# Side-chain replacements in a minibinder against a Pleosporales integral membrane protein

The starting design was a 75-residue minibinder whose two helices lay across a largely helical surface of an integral membrane protein from Pleosporales.

Target sequence: MPLSQHRAIPIAASLFGTIFAAFGFNYIFNPQQAFVSSFGFPYPTAPAEQKILDSFCVLYGAKDLFMGTAIFAAAWLGTRKSLGVILLAAGASAGIDGWVVNATVGQGEWNHWGYGSVISVLGGVSLGLLG

Starting binder sequence: MKRIIGILVFMAINMNKQQKEVMKLVDEYEKNHDDGSSDDDKKISKILKFIKKMLKNWNGFFIIVIIEFIKDVKK

The binder's first helix ran from target Leu77 past Phe66 and Leu59 to Glu49. The second ran back from target Phe41 over Phe56 and Ile96 to Thr79 and Ser82. All structures and outcomes described here were computed predictions, and none was measured experimentally.

Each mutant was compared with the baseline, the best design up to that point. Throughout, replaced residues belong to the binder and their contact partners to the target.

## 1. Positions 22, 29 and 47

The first mutant changed valine 22 to isoleucine, tyrosine 29 to tryptophan and isoleucine 47 to leucine. Val22 had touched target Ser55, and Ile47 had touched Phe41 and Leu53. Tyr29 had rested on Ala48, Glu49 and Ile52, hydrogen-bonding to Glu49.

Compared with the starting design, the mutant showed a gain in predicted affinity and became the baseline. Ile22 additionally reached target Phe56 and Leu59, Leu47 added Phe35, and Trp29 kept the bond to Glu49. Fuller hydrophobic packing probably helped, although no replacement was isolated.

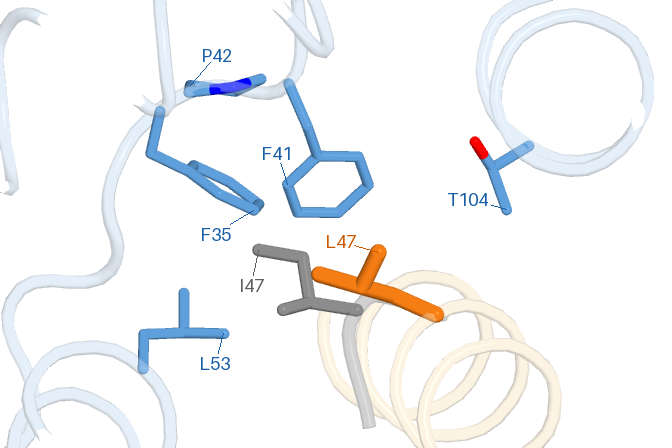
Isoleucine 47 to leucine, with the old side chain gray, the new one orange, and target residues including Phe35, Phe41 and Leu53 blue. These views use one predicted model apiece and draw its polar contacts as dashes; the text goes by what most predictions agree on, which may be fewer bonds.

## 2. Positions 61 and 62

Phenylalanines 61 and 62 were both changed to tyrosine. Phe61 had lain on target Ala89, Ala92, Ser93 and Ile96, and Phe62 on Lys63 and Phe66.

Predicted target engagement was comparable to the baseline, which was retained. Tyr62 kept the same partners, while Tyr61 settled against target Met67, Ala89 and Ala90. With the rings preserved, the added hydroxyls were apparently tolerated.

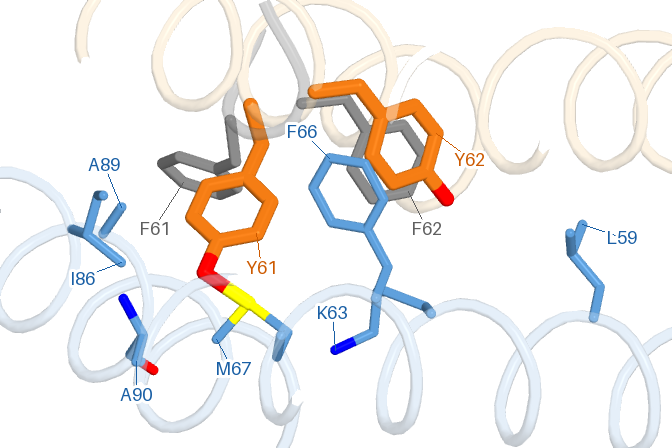
Phenylalanines 61 and 62 to tyrosine, beside target Lys63, Phe66, Met67 and Ala89.

## 3. Positions 46, 58 and 72

This mutant changed lysine 46 to methionine, tryptophan 58 to valine and aspartate 72 to alanine. Lys46 had hydrogen-bonded to the backbone of target Ala103, and Asp72 to Thr79 and Ser82. Trp58 had spanned Phe56, Leu59, Tyr60 and Lys63.

Modelled with the target, the mutant appeared to bind more weakly and was dropped. Met46 touched target Thr104, Val58 reached only Lys63, and Ala72 had no lasting partner. Lost hydrogen bonds and lost aromatic packing could both have contributed.

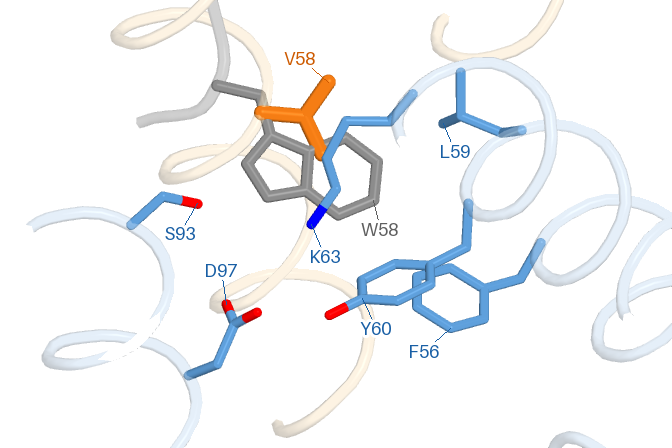
Tryptophan 58 to valine, beside target Phe56, Leu59, Tyr60 and Lys63.

## 4. Positions 8 and 44

The replacements were leucine 8 to histidine and isoleucine 44 to phenylalanine. Leu8 had contacted target Phe66, Thr69 and Ala70, and Ile44 had contacted Phe41 and Glu49.

The mutant was predicted to outperform the baseline, and both replacements were carried forward. His8 preserved the packing and added hydrogen bonds to target Thr69 and the backbone of Phe66 and Ala70. Phe44 lay against Glu49 and Leu53. The gain may have come from histidine's ability to both pack and hydrogen-bond, from the larger side chain at 44, or from both.

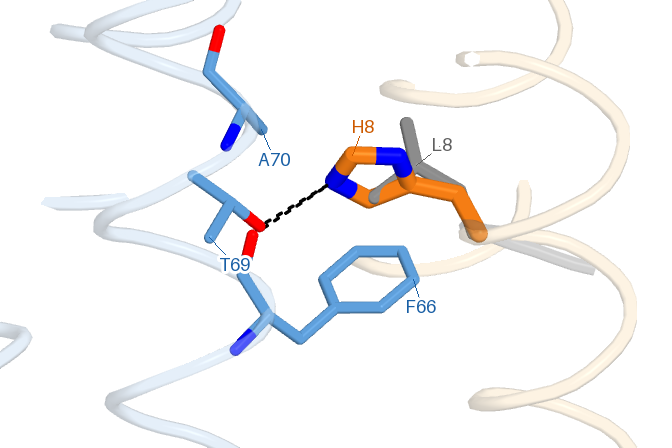
Leucine 8 to histidine, beside target Phe66, Thr69 and Ala70.

## 5. Positions 58 and 62

Tryptophan 58 to valine was paired with phenylalanine 62 to methionine. Trp58 had covered target Phe56, Leu59, Tyr60 and Lys63, while Phe62 had met Lys63 and Phe66.

Following these replacements, the computed complex was far less stable, and neither was kept. The binder shifted, and neither new side chain held a consistent contact. The two rings, a helical turn apart, may together have anchored the second helix.

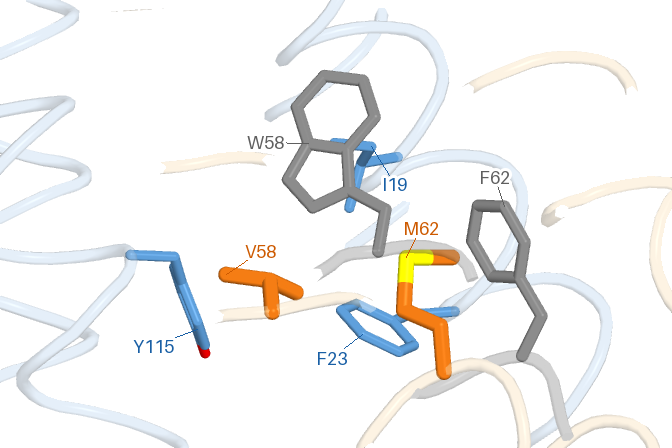
Tryptophan 58 to valine and phenylalanine 62 to methionine, with the baseline overlaid on the mutant's pose near target Ile19, Phe23 and Tyr115.

## 6. Positions 25, 68 and 69

This mutant changed leucine 25 to methionine, glutamate 68 to valine and phenylalanine 69 to leucine. Leu25 had touched target Lys51 and Ile52, Glu68 had hydrogen-bonded to Ser82, and Phe69 had covered Ala70, Ala73, Ala74 and Ile86.

Relative to the baseline, the mutant lost predicted affinity and was set aside. Met25 kept the same partners, but Val68 met target Ser82 without hydrogen bonding, and Leu69 retained only Ile86. The missing bonding and the uncovered alanine patch were both plausible causes.

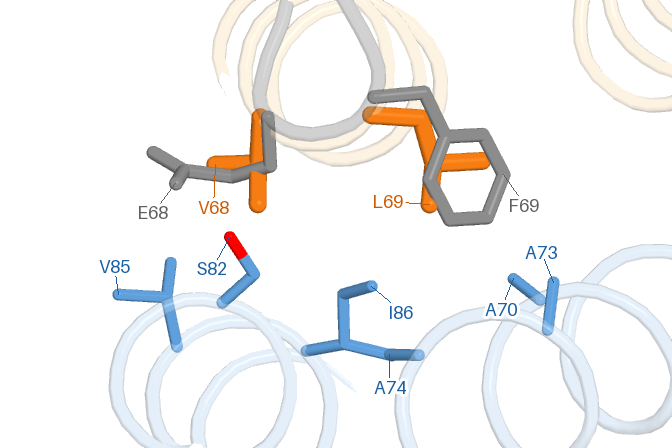
Glutamate 68 to valine and phenylalanine 69 to leucine, beside target Ala70, Ala73, Ser82 and Ile86.

## 7. Positions 44 and 58

The replacements were phenylalanine 44 to methionine and tryptophan 58 to histidine. Phe44 had rested on target Glu49 and Leu53, and Trp58 on Phe56, Leu59, Tyr60 and Lys63.

Predicted engagement was greatly reduced, so the baseline stood. The binder could not be placed reliably, leaving its new contacts unknown. Histidine, smaller and more polar than tryptophan, may have filled that site poorly, though the ring lost at 44 could also have mattered.

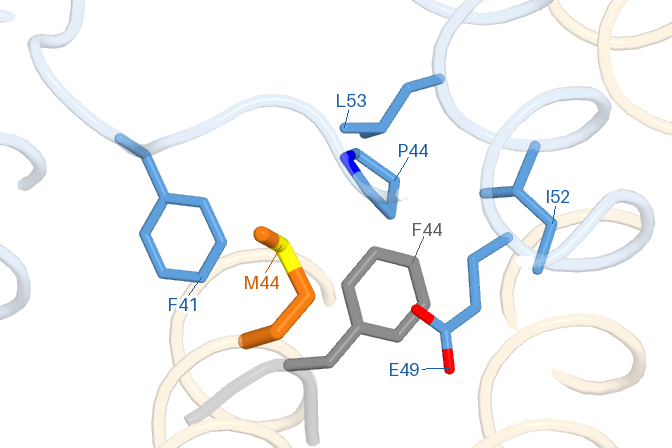
Phenylalanine 44 to methionine, overlaid on the baseline pose near target Phe41, Glu49 and Leu53.

## 8. Positions 12, 22 and 46

This mutant changed alanine 12 to isoleucine, isoleucine 22 to alanine and lysine 46 to glutamate. Ala12 had grazed target Phe66, Ile22 had contacted Ser55, Phe56 and Leu59, and Lys46 had bonded to the Ala103 backbone.

As modelled, the mutant seemed a much weaker binder and was discarded. No dependable arrangement emerged. Possible causes included crowding at 12, lost packing at 22, and glutamate's inability to donate lysine's hydrogen bond.

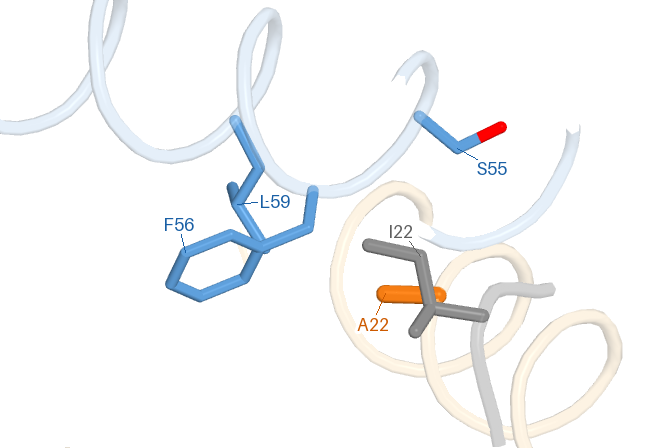
Isoleucine 22 to alanine, overlaid on the baseline pose near target Ser55, Phe56 and Leu59.

## 9. Positions 18 and 25

Glutamine 18 to glutamate accompanied leucine 25 to valine. Gln18 had touched target Leu59, and Leu25 had touched Lys51 and Ile52.

Against the target, the mutant was predicted to perform far worse than the baseline and was not kept. Its position was uncertain. A charge beside target Leu59 may have been costly, and valine is both shorter than leucine and less suited to a helix.

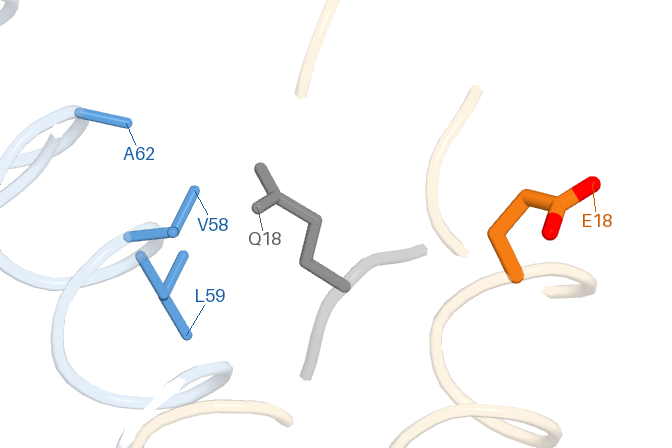
Glutamine 18 to glutamate, overlaid on the baseline pose near target Val58, Leu59 and Ala62.

## 10. Positions 19 and 46

The replacements were glutamine 19 to lysine and lysine 46 to glutamine. Gln19 had leaned on target Leu59, and Lys46 had bonded to the Ala103 backbone.

After this exchange, the predicted complex was less stable, and the baseline remained. Each new side chain only brushed its partner, and binder Phe50 lost contact with target Trp99. Looser packing or the missing backbone bond could have explained the decline.

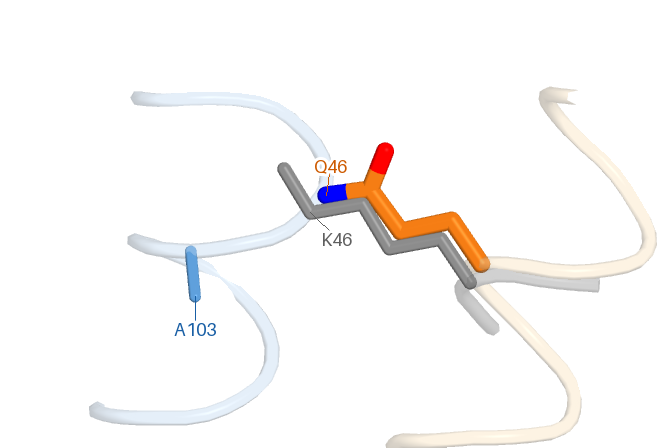
Lysine 46 to glutamine, beside target Ala103.

## 11. Positions 15, 47 and 61

This mutant changed methionine 15 to serine, leucine 47 to lysine and phenylalanine 61 to tyrosine. Met15 had contacted target Leu59, Ala62, Lys63 and Phe66, and Leu47 had met Phe35, Phe41 and Leu53. Phe61 had covered Ala89, Ala92, Ser93 and Ile96.

The mutant showed a large loss of predicted affinity relative to the baseline and was dropped. No trustworthy contacts could be assigned. Since Tyr61 had been tolerated in mutant 2, the likelier cause was placing serine and lysine at largely hydrophobic sites.

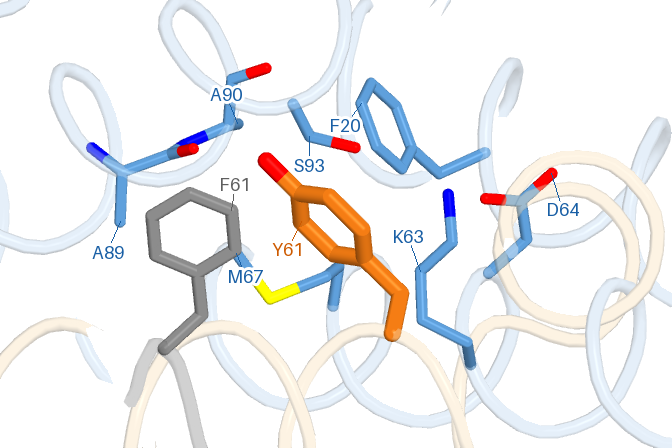
Phenylalanine 61 to tyrosine, overlaid on the baseline pose near target Met67, Ala89 and Ser93.

## 12. Positions 8 and 22

Histidine 8 to glycine was combined with isoleucine 22 to lysine. His8 had packed against and hydrogen-bonded to target Phe66, Thr69 and Ala70. Ile22 had touched Ser55, Phe56 and Leu59.

Computed engagement fell far below the baseline, which was retained. The complex had no well-defined geometry. Glycine removed the side chain and may have loosened the helix, while lysine would have brought a charge to a nonpolar patch.

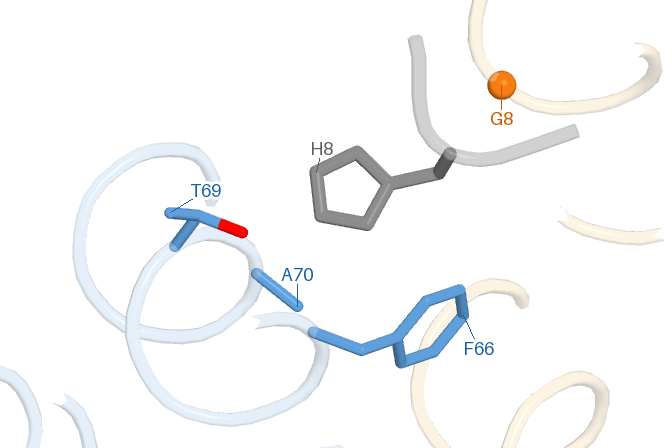
Histidine 8 to glycine, overlaid on the baseline pose near target Phe66, Thr69 and Ala70.

## 13. Positions 8, 26 and 69

The replacements were histidine 8 to tyrosine, valine 26 to glutamate and phenylalanine 69 to valine. His8 had bonded to target Phe66, Thr69 and Ala70, Val26 had touched Ile52, and Phe69 had covered Ala70, Ala73, Ala74 and Ile86.

In the modelled complex, the mutant appeared to bind far more weakly and was set aside. Its placement was unresolved. Tyrosine may have been too bulky, glutamate too polar beside target Ile52, or valine too short to reach the alanines.

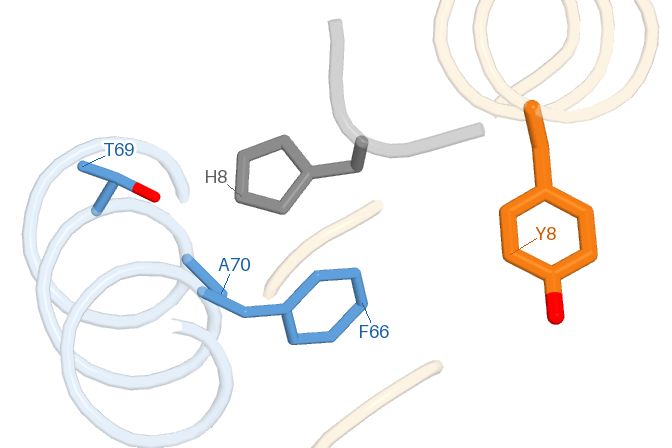
Histidine 8 to tyrosine, overlaid on the baseline pose near target Phe66, Thr69 and Ala70.

## 14. Positions 50 and 73

This mutant changed phenylalanine 50 to tyrosine and valine 73 to leucine. Phe50 had lain on target Trp99, Val100, Ala103 and Thr104, whereas Val73 had no persistent partner.

The mutant was predicted to perform better than the baseline and replaced it. Tyr50 kept the same neighbors and Leu73 acquired none, so the contacts did not explain the gain. Leucine's greater helix preference or tyrosine's more polar ring may have helped.

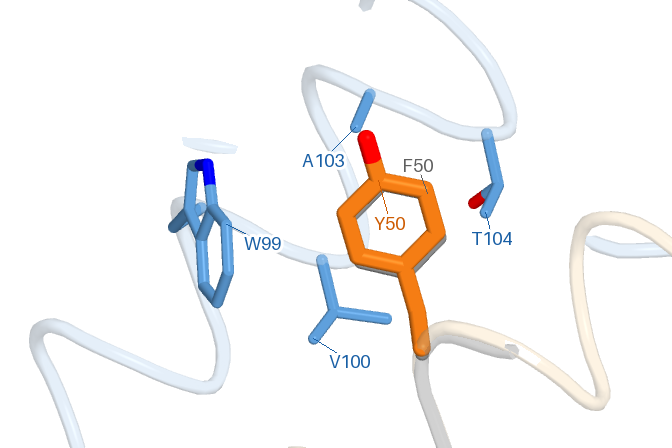
Phenylalanine 50 to tyrosine, beside target Trp99, Val100, Ala103 and Thr104.

## 15. Positions 11 and 54

Methionine 11 to tyrosine accompanied methionine 54 to aspartate. Met11 had touched target Leu65 and Phe66, and Met54 had sat among Phe39, Phe56, Tyr60 and Val100.

With these replacements, the computed complex was much less stable, and neither was kept. No reliable binding mode was found. Burying aspartate among aromatic rings would probably be costly, although the bulkier Tyr11 could also have interfered.

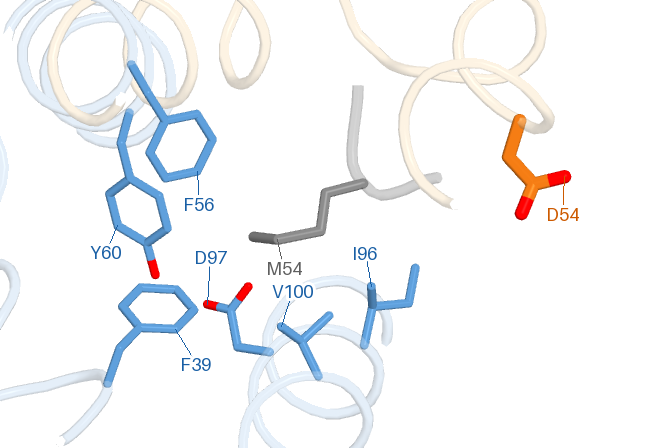
Methionine 54 to aspartate, overlaid on the baseline pose near target Phe39, Phe56, Tyr60 and Asp97.

## 16. Positions 50 and 61

The replacements were tyrosine 50 to methionine and phenylalanine 61 to tyrosine. Tyr50 had contacted target Trp99, Val100, Ala103 and Thr104, and Phe61 had contacted Ala89, Ala92, Ser93 and Ile96.

Predicted affinity was essentially unchanged from the baseline, which stayed in place. Met50 gave up target Thr104 and Tyr61 gave up Ile96, while binder Leu47 gained Thr104 and binder Val65 gained Ala70. These small rearrangements may have offset one another.

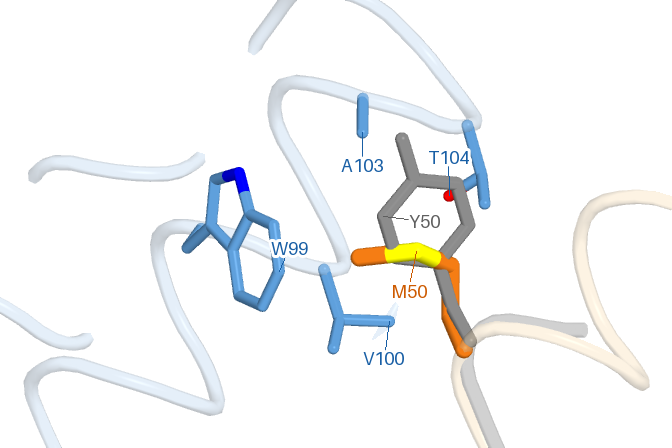
Tyrosine 50 to methionine, beside target Trp99, Val100, Ala103 and Thr104.

## 17. Positions 18 and 58

This mutant changed glutamine 18 to aspartate and tryptophan 58 to valine. Both old residues had touched target Leu59, and Trp58 had also reached Phe56, Tyr60 and Lys63.

Predicted engagement was sharply reduced, and the mutant was discarded. Its orientation could not be established. In keeping with earlier mutants, an acid beside target Leu59 and removal of the large ring were both plausible causes.

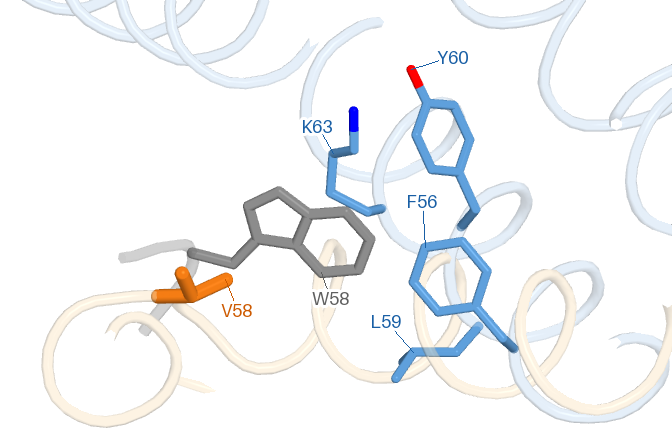
Tryptophan 58 to valine, overlaid on the baseline pose near target Phe56, Leu59, Tyr60 and Lys63.

## The final design and the target's preferences

The best design was mutant 14, predicted to bind far better than the start. It carried the new residues His8, Ile22, Trp29, Phe44, Leu47, Tyr50 and Leu73.

Final binder sequence: MKRIIGIHVFMAINMNKQQKEIMKLVDEWEKNHDDGSSDDDKKFSKLLKYIKKMLKNWNGFFIIVIIEFIKDLKK

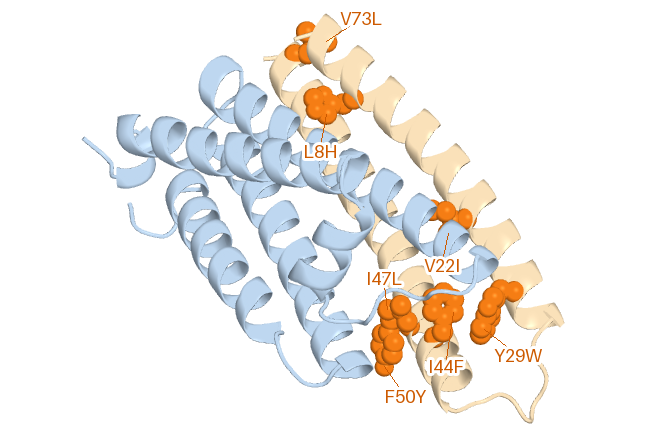
The final complex, with the target pale blue, the binder pale orange, and side chains that differ from the start as orange spheres.

Because replacements were always made in groups, preferences at single positions remained inferences. The predictions favored a continuous hydrophobic face over target Phe56, Leu59 and Phe66, supplied by binder Met15, Ile22, Met54, Trp58 and an aromatic ring at 62. Every mutant lacking Trp58 fared worse. Binder Trp29, Phe44 and Leu47 extended this face at one end, and Phe69 covered the target's alanine patch at the other.

Around that core, the predictions favored hydrogen-bonding side chains on the binder: His8 at target Thr69, Lys46 at the Ala103 backbone, Glu68 at Ser82, and Asp72 at Thr79 and Ser82. Tyrosine at binder positions 61 and 62 and methionine at 50 appeared tolerable. The predictions argued against shrinking the large core side chains, placing glycine or tyrosine at binder position 8, or introducing charge at binder positions 18, 22, 26, 47 and 54, which faced largely nonpolar target surface.